# Reshaping a minibinder's grip on a DmmA-like protein

The surface covered by this minibinder is made mostly of loops, with the ends of nearby helices at its edge. It mixes charged side chains with nonpolar ones and exposed backbone. It belongs to the target, a dimethylamine monooxygenase subunit DmmA-like C-terminal domain-containing protein from Bacillales.

Target sequence: MVYNSPVLFDQSETIVEKFTVRQDRRKLLIISAEPKEAETIQSFIYEINGQKEYERIELNDEFQLKNVIEVLERQKMGTQLYISAKWDDAVTIFTAAISAGFSEDEIQTIISGKKKRNVYCIKCFHLQEVEAEETDTICHHCQISLEIGPFFSKERKGYIGYPYNPAFVLSK

Starting binder, 70 residues: NDLERIARIIAEVLPKILKRLRESGRLGDITPKEMKQLIREELSNYTSDEDEKDFMEKQIHRIFKRIILQ

Here is the predicted structure of the unmutated complex.
Amino acid sequence: MVYNSPVLFDQSETIVEKFTVRQDRRKLLIISAEPKEAETIQSFIYEINGQKEYERIELNDEFQLKNVIEVLERQKMGTQLYISAKWDDAVTIFTAAISAGFSEDEIQTIISGKKKRNVYCIKCFHLQEVEAEETDTICHHCQISLEIGPFFSKERKGYIGYPYNPAFVLSK
Amino acid sequence: NDLERIARIIAEVLPKILKRLRESGRLGDITPKEMKQLIREELSNYTSDEDEKDFMEKQIHRIFKRIILQ
């Protein structure tokens, strides 16, 4: 019996378009990995100021991802995490949060820039990230052209990429 | 069956951990990682199967989150 579902960032409901204040949490932790403040973060801080205990962390040359890991591990149970970052940083912070014992319902993430998804090459079994809007890709491992199907496989941890002939698609 | 055994283990472990945390005054001060450690220590008395421990730990952890947030 498979007891545990994999924790998959690209399939998680932690990715949101707008932060929602979790009033049922004891503390709010806000992590921004963008150099410039997004208006979303400034607006969110204004909304929560005076309502909840919060901590804000901005990643920069002096405060990096290893420091974020230490911060996440010292949070008491009942802390809500808010992440504002580009995809790669968001995945790293999310992964660190899960390792520190945060659950998915304690995490909200706004992605700055392009969202991605995992694609599984059915020919060579390679797993890779592609931009979420792409319908096809080239497998980085075996170099075949893949059409990205609509089926997400929890076992394979990605959408199934099927070999296809790009010339056939263009001719239609 | 496995689900009944898992449920019995959870029911036995949860009060032990709750008692320890209340008596030590740590219930409101514990980190998720410390809670994970404590839960896994207790579960080792009941199973050596790491997949079972991972599952039971997640269930017990969720229960403690609800207790702490009240």

All structures and binding outcomes here come from computation rather than measurement.

At the start, the binder's second helix and the loop before it lie against target residues Glu73 to Met77, Ala100 and Gly101. Its third helix runs from target Tyr3, past Met77 and Glu106, to Arg25 and Arg26. Each mutant is made from the best design so far, the incumbent, and compared with it.

## Ile68Leu

Ile68Leu is predicted to bind more weakly than the starting design. Near the end of the binder's third helix, Ile68 rests against target Arg26 and Met77. Leucine has the same size but branches farther from the backbone, which may spoil the fit. The mutant cannot be placed reliably on the target, so its contacts are unknown. Isoleucine stays.

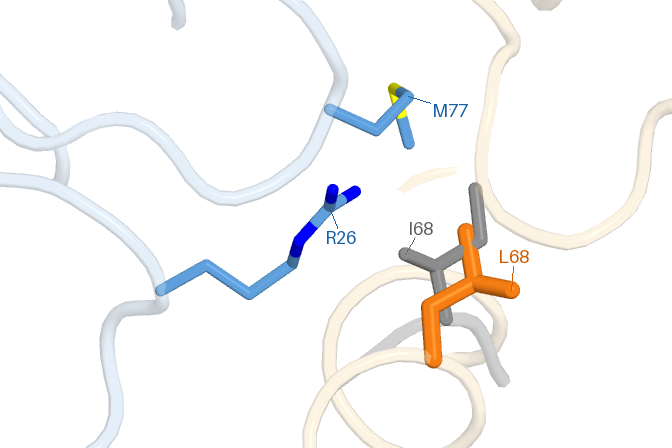
Ile68Leu, with the old side chain in gray, the new one in orange, and target Arg26 and Met77 in blue. Only one of the repeated predictions is pictured each time, with dashes for its possible hydrogen bonds; the text goes by what most predictions agree on, which may be fewer bonds.

## Pro32Lys

Pro32Lys is predicted to bind far more tightly. At the start of the second helix, proline touches target Lys76, Met77 and Gly101. Lysine keeps those contacts, reaches target Thr79 and Phe102, hydrogen-bonds to the Thr79 backbone and forms a salt bridge with Glu106. Its own backbone also bonds to that of target Gln75.

Lysine probably suits this site because it combines a long nonpolar stem, a charged tip and the backbone NH that proline lacks. Elsewhere, binder Lys36 gains a hydrogen bond to the target's Ser99 backbone, and the backbone of binder Ile68 gains one to target Arg26, although some packing on target Met77 is lost. This mutant becomes the incumbent.

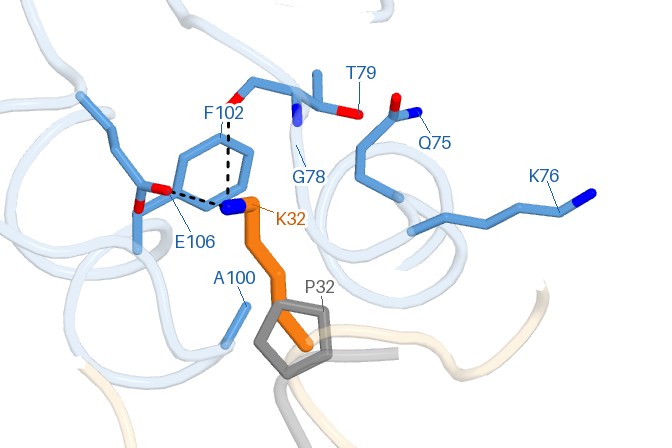
Pro32Lys among target Gln75, Lys76, Thr79, Phe102 and Glu106.

## Asp29Lys + Leu69Asn

Asp29Lys + Leu69Asn is a far poorer predicted binder. In the binder's loop, Asp29 forms a salt bridge with target Lys76, which the like-charged lysine only grazes. At the end of the third helix, Leu69 lies against target Arg25 and Gly78, whereas polar asparagine just brushes Asp24 and Arg26. Either loss could explain the result, and neither change is kept.

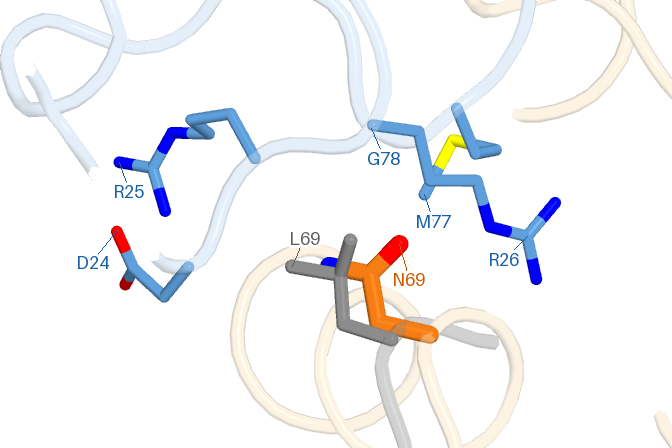
Leu69Asn beside target Asp24, Arg25, Arg26 and Gly78.

## Glu52Lys

With Glu52Lys, the design is predicted to bind more weakly. Glu52, in the third helix, touches and hydrogen-bonds to target Tyr3, while lysine finds no lasting partner. The binder also shifts, and its His61 leaves target Met77 as its Phe64 makes contact there. The cost may therefore be spread across the interface. The incumbent stands.

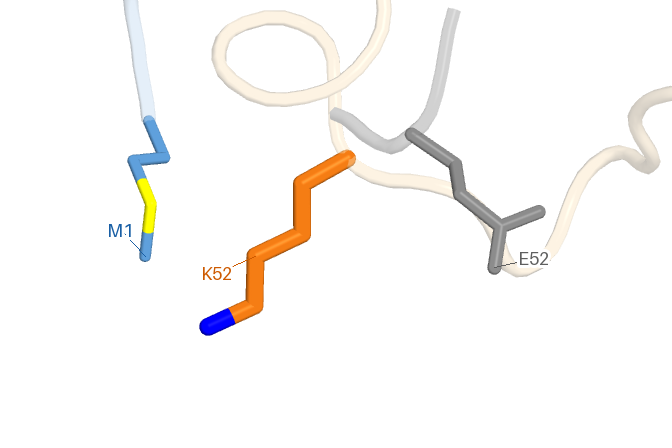
Glu52Lys near target Met1, with the old binder laid onto the new pose.

## Lys58Arg

Lys58Arg leaves predicted binding about the same. Lys58, in the third helix, has no persistent target contact, and arginine only skims target Asn4. Keeping the charge at such a peripheral position seems to matter little, and the change is not adopted.

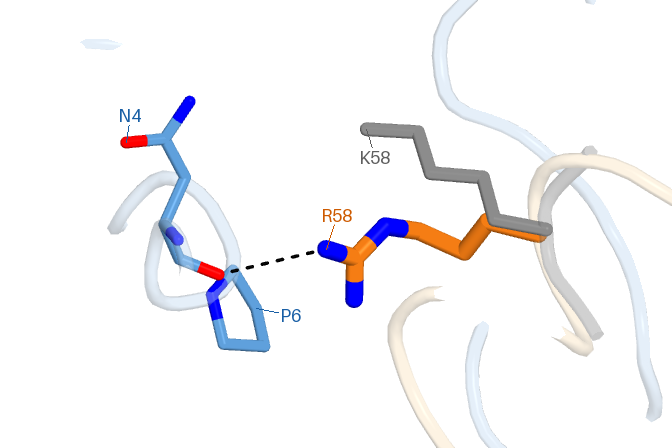
Lys58Arg near target Asn4 and Pro6.

## Asp2Asn

Asp2Asn is predicted to bind about as tightly as the incumbent. In the first helix, Asp2 lightly touches target Tyr3, while asparagine settles against target Met1. That contact at the tip of the target chain apparently adds little, so aspartate remains.

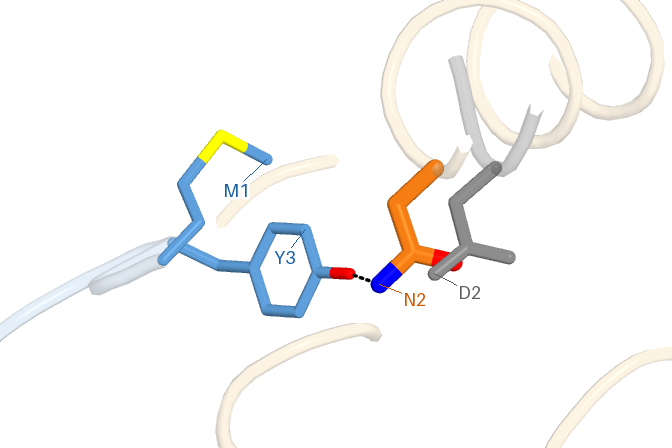
Asp2Asn beside target Met1 and Tyr3.

## Ile68Phe

Ile68Phe is predicted to bind far more weakly. Phenylalanine still meets target Met77, but the backbone hydrogen bond to target Arg26 disappears. Binder Lys36 also loses its bond to target Ser99, and binder Lys65 its salt bridge with target Glu106. The ring may fit poorly where isoleucine sits, disturbing other contacts. The change is dropped.

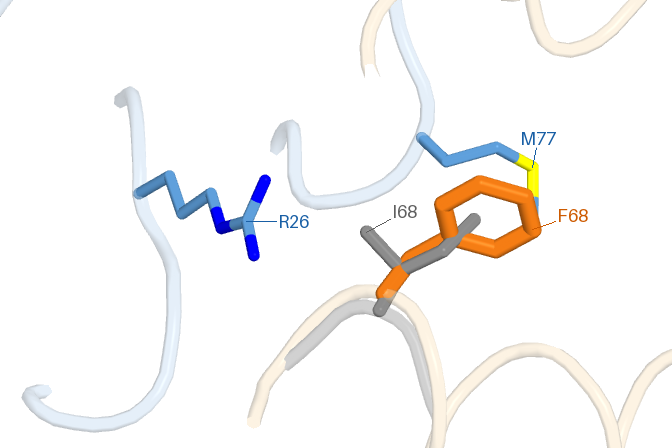
Ile68Phe with target Arg26 and Met77.

## Ile6Asp + Asp54Ser

Ile6Asp + Asp54Ser makes no clear difference to predicted binding. Ile6 in the first helix leans on target Tyr3, and Asp54 in the third grazes target Asn4. Neither replacement holds a contact, which suggests that these interactions are dispensable, although opposing effects could cancel. The incumbent is retained.

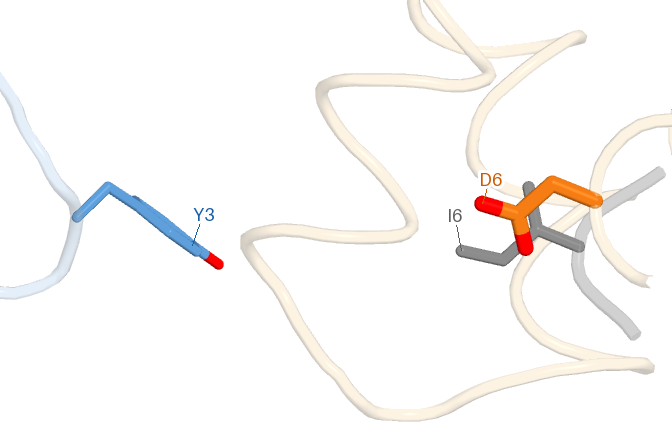
Ile6Asp near target Tyr3.

## Leu69Arg

Leu69Arg gives a much poorer predicted binder. Leucine's packing against target Arg25 and Gly78 vanishes with nothing stable in its place, and neighbouring binder Ile68 loses its backbone bond to target Arg26. A positive charge is plausibly unwelcome beside these target arginines, whose nonpolar stems can accommodate leucine. Leu69 stays.

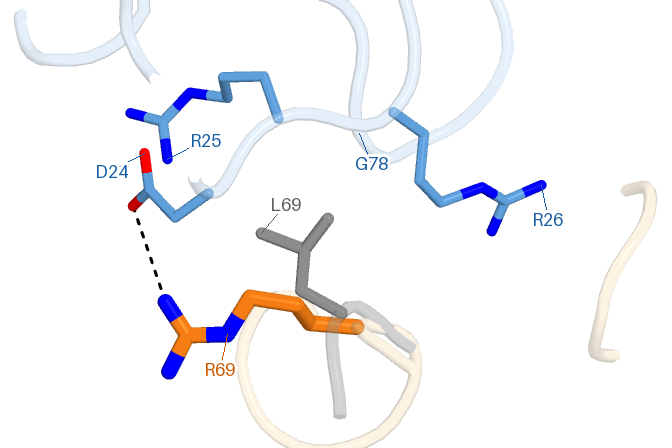
Leu69Arg with target Asp24, Arg25, Arg26 and Gly78.

## Lys32Trp + Met35Ile

The mutant Lys32Trp + Met35Ile is predicted to bind far more weakly. Tryptophan preserves the hydrogen bonds to target Gln75 and Thr79 and packs broadly, but cannot form a salt bridge with target Glu106. A turn along the second helix, isoleucine touches target Met77 as methionine does.

The missing charge is a likely cause, though the changes are not tested separately. The third helix also loses contacts, between binder His61 and target Met77 and between binder Lys65 and target Ser103. Both changes are discarded.

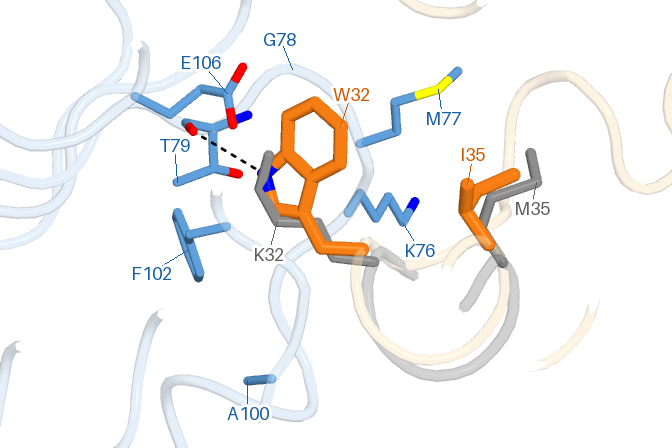
Lys32Trp + Met35Ile among target Lys76, Met77, Thr79, Phe102 and Glu106.

## Leu69Ile

Leu69Ile is a poorer predicted binder. Isoleucine retains contact with target Gly78 but not Arg25, and the bond from binder Ile68 to target Arg26 is again lost. Since both side chains are nonpolar and equal in size, shape appears to matter here too. The incumbent keeps its leucine.

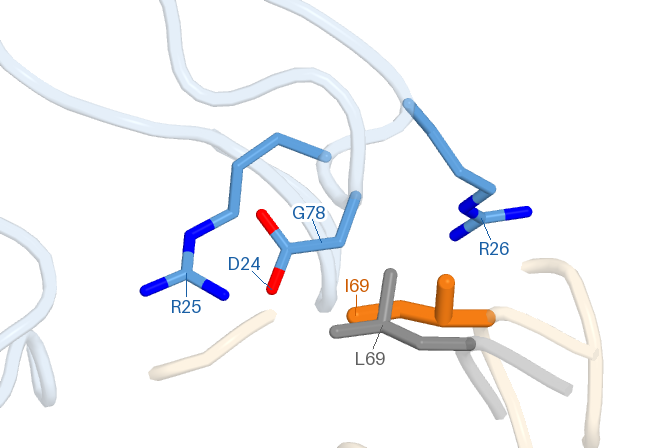
Leu69Ile beside target Asp24, Arg25, Arg26 and Gly78.

## Arg5Met

Arg5Met is predicted to bind more weakly. Neither side chain at this first-helix position stays in touch with the target, so the contacts do not explain the result. Arginine is kept.

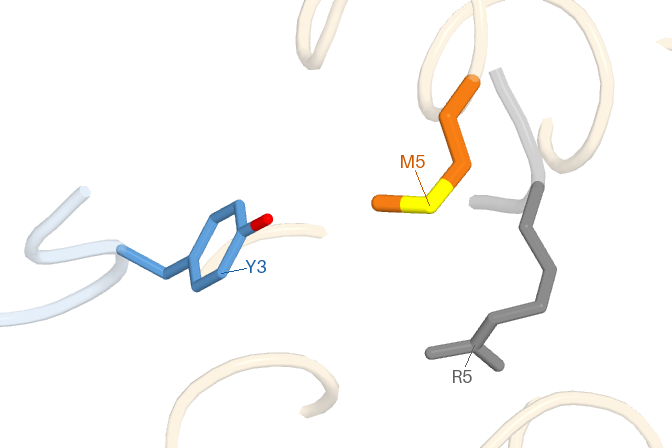
Arg5Met shown with target Tyr3.

## Ile68Met

With Ile68Met, the design is predicted to bind much more weakly. Methionine keeps both the packing on target Met77 and the backbone bond to target Arg26, leaving no obvious cause in the contacts. Taken with leucine and phenylalanine, it suggests a preference for isoleucine's compact shape, branched close to the backbone. The incumbent is unchanged.

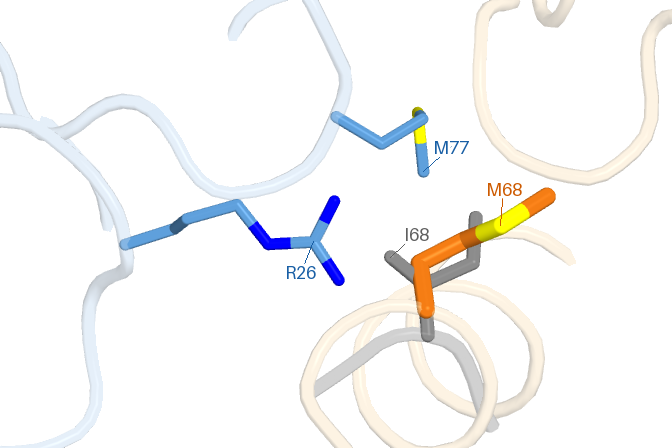
Ile68Met next to target Arg26 and Met77.

## Lys33Leu

Lys33Leu is a better predicted binder. In the second helix, Lys33 lies along target Glu73 and forms a salt bridge with it. Leucine gives up that bridge but still touches Glu73, keeps the backbone bond to target Ala100 and adds packing against that alanine. An exposed salt bridge competes with water, so nonpolar contact may be worth more here. The new incumbent carries Pro32Lys + Lys33Leu.

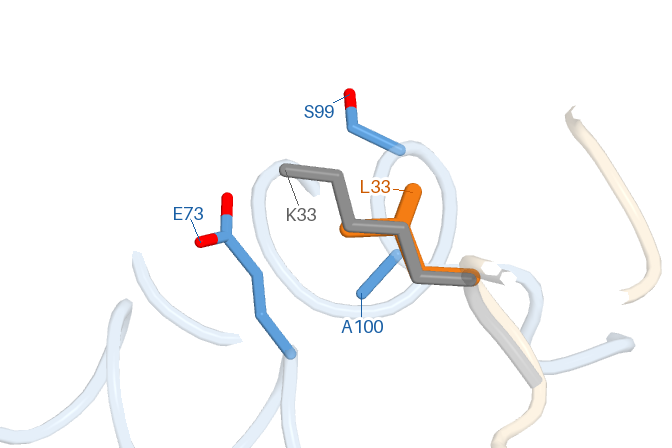
Lys33Leu with target Glu73, Ser99 and Ala100.

## Lys32Arg + Asp51Glu

Lys32Arg + Asp51Glu is predicted to bind far more weakly, although both charges are preserved. Binder Lys32 is closely engaged with target Thr79, Glu106 and their neighbours, while Asp51 in the third helix only brushes target Tyr3. Arginine's broad tip may not fit the lysine site, but the mutant yields no trustworthy placement and neither change is isolated. Neither is carried forward.

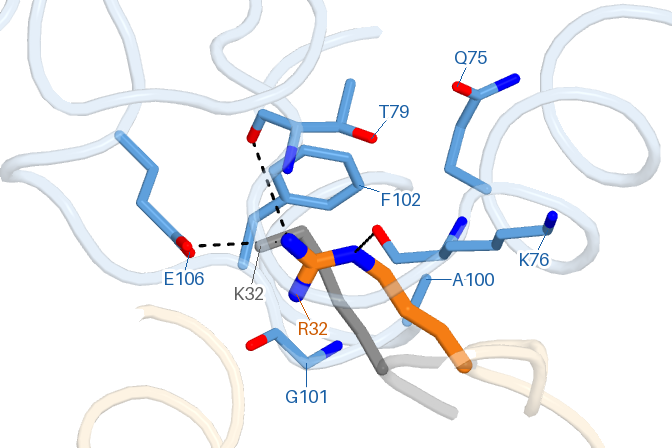
Lys32Arg with target Gln75, Thr79, Gly101, Phe102 and Glu106.

## Lys58Val + Lys65Leu

Lys58Val + Lys65Leu is predicted to bind more tightly. Both positions lie in the third helix. Valine gives up only faint contacts with target Asn4 and Val7. Binder Lys65 hydrogen-bonds to target Ser103 and forms salt bridges with Asp105 and Glu106, but also sits near the positive charge of target Arg25. Leucine instead nestles against target Met77 and Glu106.

Added packing and relief of repulsion may outweigh the lost polar bonds, though the gain belongs to the pair. Among other adjustments, the backbone of binder Gly28 bonds to target Arg26, while binder Leu69 leaves target Gly78. Both changes are kept.

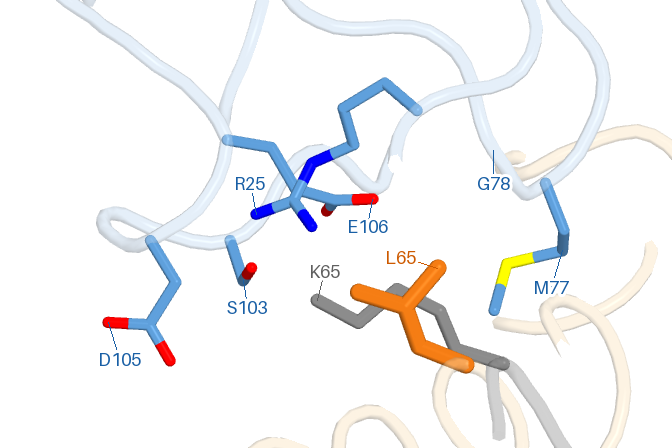
Lys65Leu among target Arg25, Met77, Ser103, Asp105 and Glu106.

## The resulting design

The best design overall is Pro32Lys + Lys33Leu + Lys58Val + Lys65Leu. It is predicted to bind far more tightly than the start, and its interface is modelled with confidence.

Final sequence: NDLERIARIIAEVLPKILKRLRESGRLGDITKLEMKQLIREELSNYTSDEDEKDFMEVQIHRIFLRIILQ

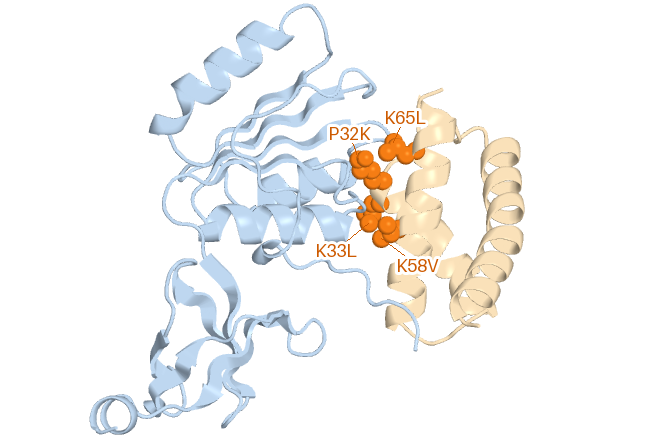
The final complex, with the target in pale blue, the binder in pale orange and the side chains that differ from the start as orange spheres.

## What this target wants from a binder

The predictions favor lysine at binder position 32, where it can reach the target's Thr79 backbone and Glu106, and leucine at 33, against target Glu73 and Ala100. Around target Met77, the favored design places nonpolar side chains at binder positions 30, 35, 65 and 68, though Leu65 is tested only together with Val58. Shape counts at the end of the third helix, where isoleucine is preferred at 68 and leucine at 69, and neither substitutes for the other.

The predictions disfavor phenylalanine or methionine at binder position 68, arginine at 69, lysine at 52 and, for unclear reasons, methionine at 5. Paired changes also caution against tryptophan or arginine at 32, and against lysine at 29 with asparagine at 69. The changes tried at binder positions 2, 6 and 54, which face the target's N-terminal loop, make little predicted difference.